Mutating a minibinder against a DUF892 family protein

The target is a DUF892 family protein from Sanguibacter.

Target sequence: MSTTIEPRLLSIYLNDHVTGATAGLQRVQRMASAYDRPSLAAALSRFEQEFTEERQWLVRTAVSLGVTRNKPKALLASVAETVGRLKLNGRAVEQSPLSPLLELEILRGAVLGKLSGWQTLEAHAAGLGLSPEQVEHLHHLQRQAVAQKDTISALLEEIRPEAFSS

Starting binder sequence: LIAEAKYLTKNSGLSPLHQQVAYETFMQTYMYFDDNRDASDDEIEEVVDEVLRIARAYADEEGTAEAYAFYYLVRRLLRMLAAEAKAR

Folding the sequences together gives this model.
């Protein structure tokens, strides 16, 4: 089939994944400040570095493919939401042993969504004109997403027994 | 730069929530400038000013010493970031 990649569909897809990568990084940052368990803190520190680099690569790759991202209003809305959490301080949900279980489940789902994004880009590497270096990096990102998922799964096994404790 | 921001927020003496929010605000702005490397010096300053206005509005509404200390921390972090972004 001799088909061109539809630019509008590519833009929708990549912008959605950049949005997801941003949300995932923010979740890791919030979790890193919320939990003191050494195994979780160590993993979250590594994830913050990895997610930051992954997002940077995704954004730069999307721009190289013609996808535009510059949204100053979106930054300001995000900052206002973040700062607004200080105004809701008296309505904050109390942390419990269940909290890290639920957040890790959400994070693992986000990592699998990210893995799907890398797989889609690789499946279309030729049609997108990705360089050999970009394809090699996609292989690395897929291996890293699997490793991240496995790490989260191990952490879930560590904390699951106490998730319903008082 | 990021490591320095983490150090400054961790050693700020602010509550954990204020520390978290200050660092997240810094990182959001950092990612924006990293996404927009062609921004002019004027555009960088305008974005920083807009972000700082949000933090200042929070501090003015709360009126507490800690809320103003939070604002000054965010201002320090964003001025470091602006200097770095302009140096590119």
């Amino acid at each position: 089939m001799s088909t061109t990649i539809e630019p509008r569909l590519l833009s929708i897809y990549l912008n959605d994944h950049v949005t997801g990568a941003t949300a995932g990084l923010q979740r890791v940052q919030r979790m890193a400040s919320a939990y003191d368990r050494p195994s979780l803190a160590a993993a979250l520190s590594r994830f913050e570095q990895e997610f930051t680099e992954e997002r940077q690569w995704l954004v730069r790759t999307a721009v190289s493919l013609g996808v535009t991202r510059n949204k100053p209003k979106a930054l300001l809305a995000s900052v206002a939401e973040t700062v607004g959490r200080l105004k809701l301080n008296g309505r904050a949900v109390e942390q419990s042993p269940l909290s890290p279980l639920l957040e890790l489940e959400i994070l693992r789902g986000a990592v699998l969504g990210k893995l799907s994004g890398w797989q889609t880009l690789e499946a279309h590497a030729a049609g997108l004109g990705l360089s050999p270096e970009q394809v090699e990096h996609l292989h690395h990102l897929q291996r890293q997403a699997v490793a991240q998922k496995d790490t989260i799964s191990a952490l879930l096994e560590e904390i699951r027994p106490e998730a319903f404790s008082s | 730069l990021i490591a320095e921001a983490k150090y400054l927020t961790k050693n700020s003496g602010l509550s954990p929530l204020h520390q978290q929010v200050a660092y997240e605000t810094f990182m959001q702005t950092y990612m924006y400038f990293d996404d927009n490397r062609d921004a002019s010096d004027d555009e960088i300053e305008e974005v920083v000013d807009e972000v700082l206005r949000i933090a200042r509005a929070y501090a003015d509404e709360e009126g507490t010493a800690e809320a103003y200390a939070f604002y000054y921390l965010v201002r320090r972090l964003l001025r470091m970031l602006a200097a770095e972004a302009k140096a590119r």

All structures and effects on binding here are a prediction model's estimates, not measurements.

The first mutant carries Y30H, in the binder's second helix, where Y30 only grazes the target's Q56. Judged against the baseline, the starting design, its predicted hold is neither firmer nor looser. H30 finds no lasting partner, so the swap probably has little to lose or gain. The baseline stays.

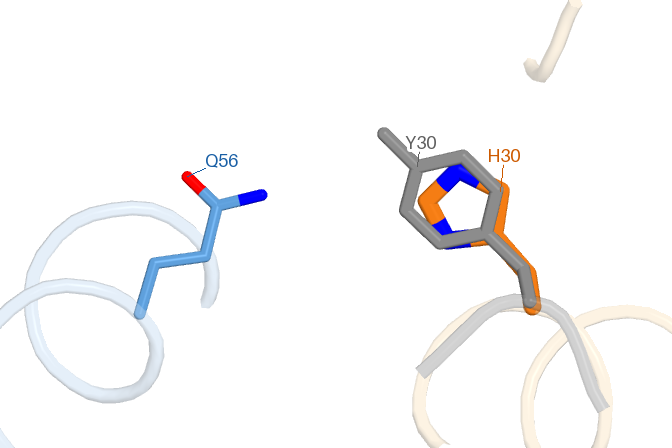
Y30H near the target's Q56, with the old side chain in gray, the new one in orange and target residues in blue. Throughout, dashed lines are the polar contacts of just the one model drawn; the description keeps to bonds found in a majority of the models.

Next is Y32R+E61P. The binder's Y32 lies against the target's P72 and L75, and E61, in the third helix, forms a salt bridge with the target's K87. Computationally, this mutant binds comparably to the baseline and is set aside. R32 keeps L75, probably through its hydrocarbon stem, while P61 has no stable contact. Neither the ring nor the salt bridge appears essential.

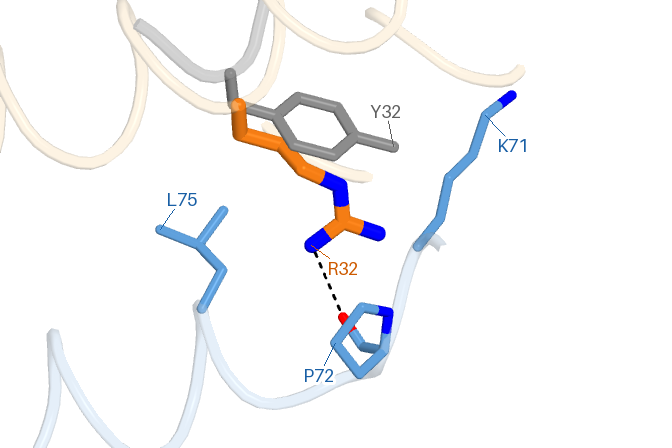
Y32R beside the target's K71, P72 and L75.

Y32F+N36S removes the hydroxyl from Y32 and shortens N36, a loop residue resting on the target's N70. The pair has a neutral influence on predicted binding and is not kept. F32 still covers P72 and L75, suggesting that the hydroxyl is dispensable, and S36 lets go of N70. Elsewhere, the binder's Q28 gains a hydrogen bond to the backbone of the target's V79, while D34 stops packing against the target's Q56.

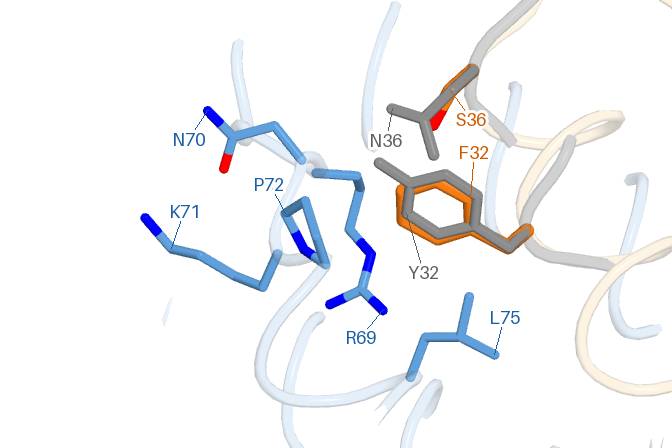
Y32F+N36S with the target's R69, N70, K71, P72 and L75.

In Q20S+E50Q, the original Q20 leans on the target's R30 and hydrogen bonds to its S33, while E50 touches its L76. According to the prediction, the mutant is no better or worse at holding the target, so the baseline stands. S20 only brushes R30, S33 and R85. Q50 still meets L76, as suits a nonpolar contact that needs no charge.

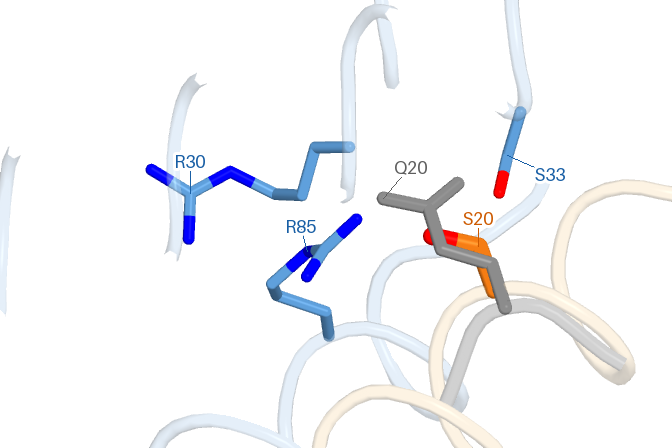
Q20S near the target's R30, S33 and R85.

E61N+F70L alters the binder's salt bridge to K87 and its fourth-helix contact with the target's L86. The model estimates that binding does not change, and both mutations are dropped. N61 has no steady partner and L70 hardly reaches L86. The binder's L17 picks up the target's N89, while Q28 loses a hydrogen bond to the target's S78. F70 may be expendable because the binder's L17, H18, V21 and Y58 also surround L86.

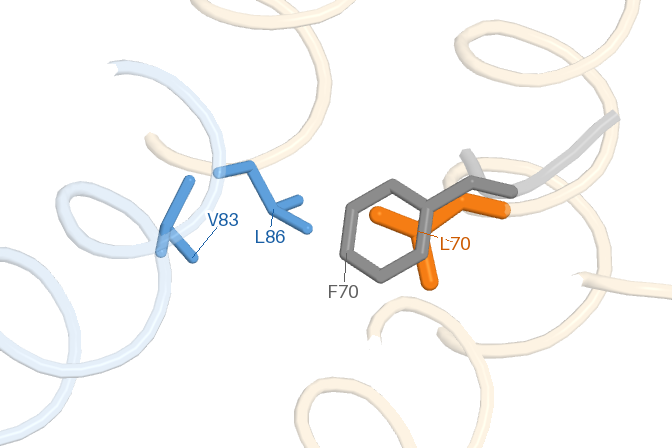
F70L beside the target's V83 and L86.

Q20D+Y58R changes the glutamine facing R30 and S33, along with a third-helix tyrosine lying across the target's V83, L86 and K87. Against the baseline, it confers no change in predicted binding and is not adopted. D20 keeps the bond to S33, and R58 retains the tyrosine's partners, so a long stem can apparently stand in for the ring. The binder's V21 gains the target's R85, but Q28 loses its bond to S78 and D34 loses Q56.

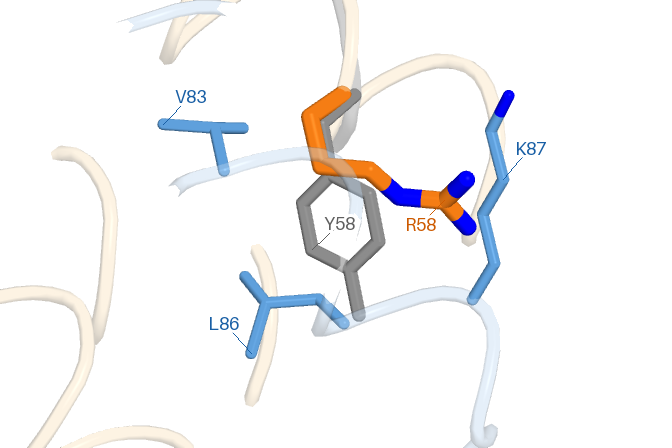
Y58R against the target's V83, L86 and K87.

Q28G+D35N alters the second helix. The binder's Q28 hydrogen bonds to the target's S78 and T82, while D35 forms a salt bridge with its R55 and touches V59. The mutant's predicted hold is far looser than the baseline's, and it is rejected. The model cannot place it reliably, so its contacts are unknown. Glycine removes a side chain and tends to destabilize helices, and asparagine removes the charge paired with R55. Either or both could be responsible.

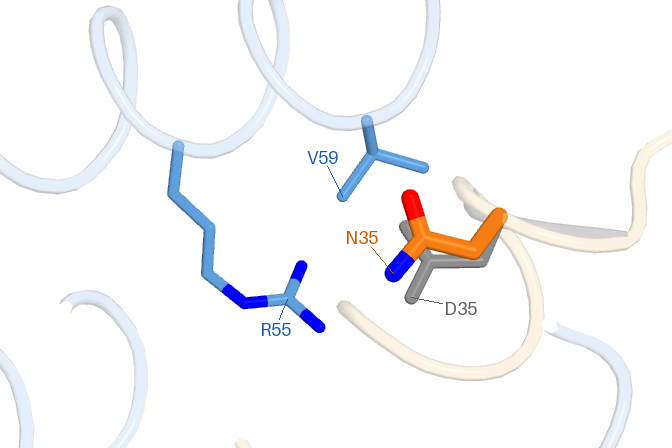
D35N near the target's R55 and V59, with the mutant laid onto the baseline's pose.

M27Y+Q28L replaces a methionine touching the target's Q29 and the glutamine bonded to S78 and T82. Computationally, it binds favorably compared with the baseline. Y27 spreads across the target's L25, Q29 and T52 and hydrogen bonds to T52, while L28 nestles against S78 and V79. Broader nonpolar coverage plausibly outweighs the glutamine's lost hydrogen bonds, though the gain belongs to the pair. This mutant becomes the baseline.

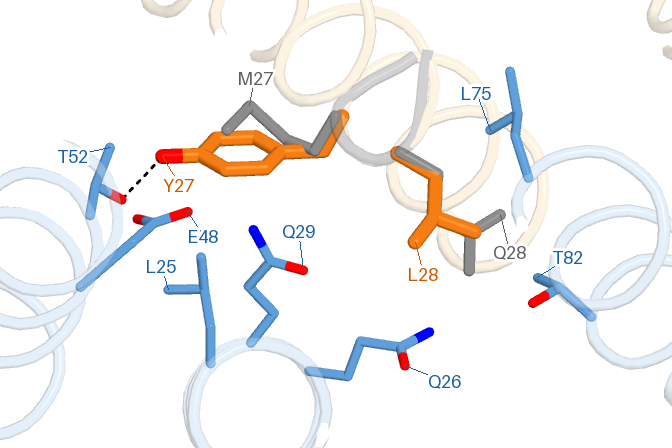
M27Y+Q28L among the target's L25, Q26, Q29, E48, T52, L75 and T82.

Y27M+A55V restores the methionine in place of the ring covering L25, Q29 and T52, and enlarges the binder's A55, which has no regular target contact. The pair disfavors binding in the model and is discarded. M27 merely skims Q29, V55 hardly reaches the target's V83, and the binder's I54 loses V83. This fits a useful role for Y27, but V55 may also disturb its neighbor.

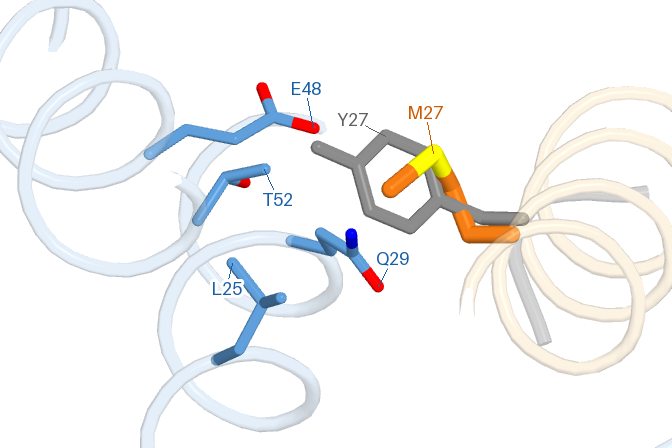
Y27M near the target's L25, Q29, E48 and T52.

E24R reverses a charge in the second helix. In the baseline, E24 touches the target's T82 and forms salt bridges with its R30 and R85. According to the prediction, the mutation makes the binder worse at holding the target, so E24 stays. R24 rests against Q26 and T82 but brings a positive charge close to R85, and the binder's M31 loses L25. Trading attraction for repulsion is the likely cause.

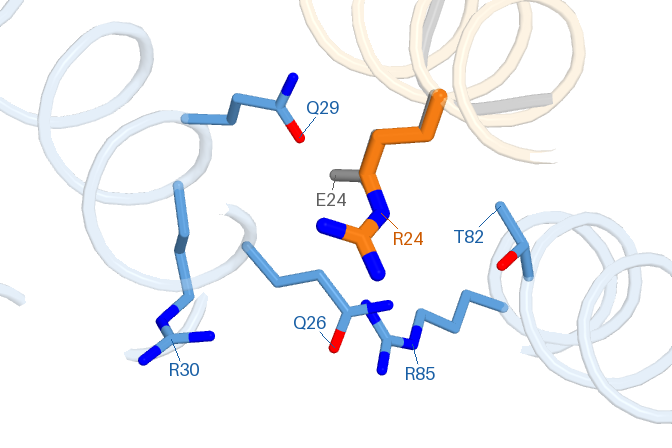
E24R among the target's Q26, Q29, R30, T82 and R85.

Y30W revisits the binder's Y30, which now just brushes the target's T52. The model estimates that it boosts binding. W30 settles against T52, probably because its larger ring system spans a gap that tyrosine, and histidine in the earlier background, leave open. W30 joins the baseline.

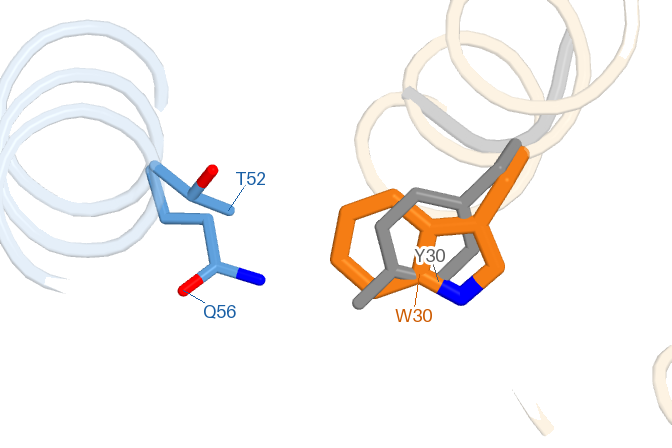
Y30W beside the target's T52 and Q56.

Q20S now comes alone. Here the binder's Q20 lies against the target's R30 and S33, hydrogen bonding to S33 and the backbone of Q29. Judged against the baseline, the mutation confers improved predicted binding and is carried forward. S20 keeps only the bond to S33, so the contacts do not explain the gain. The same mutation was part of a neutral mutant with E50Q on the starting design, so its effect may depend on the rest of the sequence.

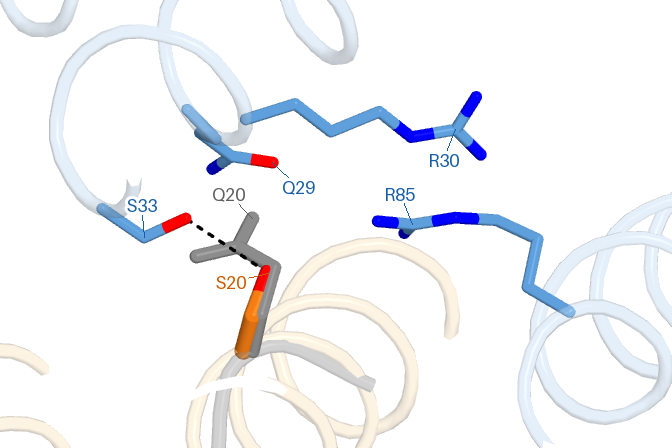
Q20S with the target's Q29, R30, S33 and R85.

T29W+M31H changes the binder's T29, in faint contact with the target's L75, and M31, which lies against its L25 and R55. The predicted hold is far looser than the baseline's, and the mutant is rejected. No trustworthy bound arrangement emerges. Tryptophan may be too bulky here, or polar histidine may poorly replace a flexible, nonpolar methionine, and the two effects cannot be separated.

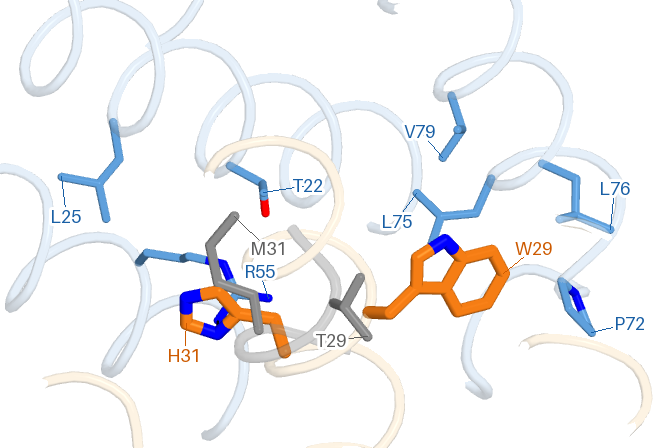
T29W+M31H near the target's T22, L25, R55, P72, L75, L76 and V79.

Y32I puts a branched side chain in place of the ring on P72 and L75. Computationally, it binds comparably to the baseline, which keeps Y32. I32 holds both partners and adds L76, while the binder's I54 loses L76 and M31 loses L25. As with arginine and phenylalanine, some hydrocarbon against L75 seems to suffice.

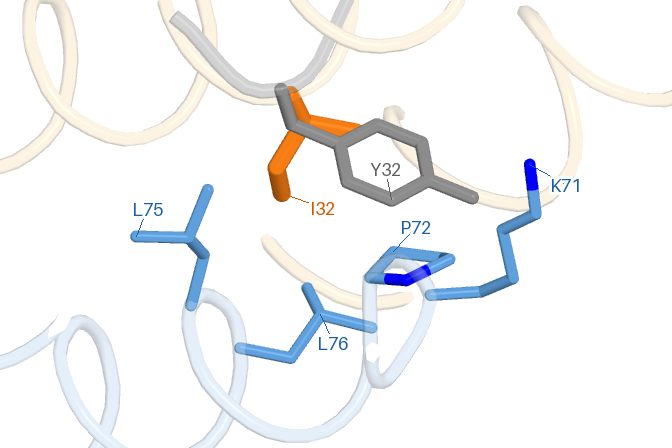
Y32I beside the target's K71, P72, L75 and L76.

R37G removes a binder loop arginine that sits near the like charge of the target's R60. It has a neutral influence on predicted binding and is not kept. G37 makes no persistent contact, while the binder's Y32 gains N70 and Y27 loses the target's E48. The repulsion may be mild, since water can screen charges on a loop.

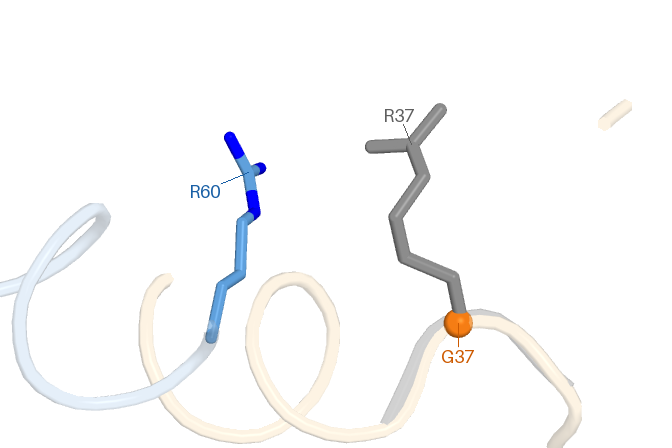
R37G near the target's R60.

The best design overall carries Q20S+M27Y+Q28L+Y30W. It is predicted to bind far better than the starting design, and its interface is modelled with confidence.

Final binder sequence: LIAEAKYLTKNSGLSPLHQSVAYETFYLTWMYFDDNRDASDDEIEEVVDEVLRIARAYADEEGTAEAYAFYYLVRRLLRMLAAEAKAR

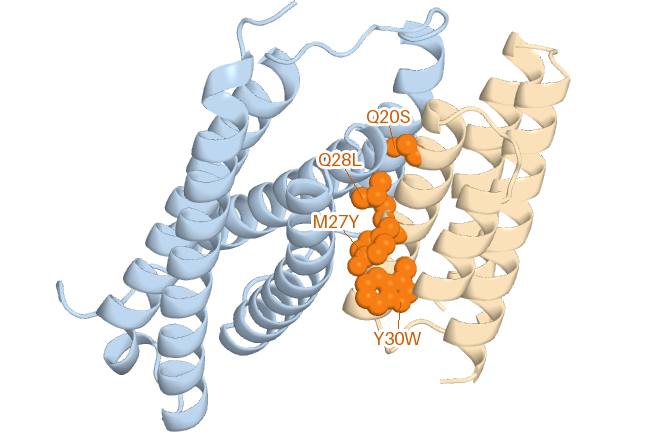
The final complex, with the target in pale blue, the binder in pale orange and side chains that differ from the start as orange spheres.

For this target, the predictions favor a binder whose second helix carries the interface with broad side chains. Y27 covers the target's L25, Q29 and T52, paired with nonpolar L28 against S78 and V79, and a large aromatic residue at position 30 reaches T52. The binder's V21, V51 and I54, never mutated here, cover the nonpolar stretch from the target's L76 to L86. Position 24 favors an acidic side chain facing the target's R30 and R85, and position 20 favors a small serine bonded to S33, at least in the later background.

Binder positions 32, 36, 37, 50, 58, 61 and 70 appear tolerant of the substitutions tried. The predictions argue against arginine at position 24, against Y27M+A55V, and most strongly against Q28G+D35N and T29W+M31H. Until those pairs are separated, the cautious choice is to keep the binder's M31 against L25 and D35 paired with R55, and to avoid glycine at position 28 and bulk at position 29.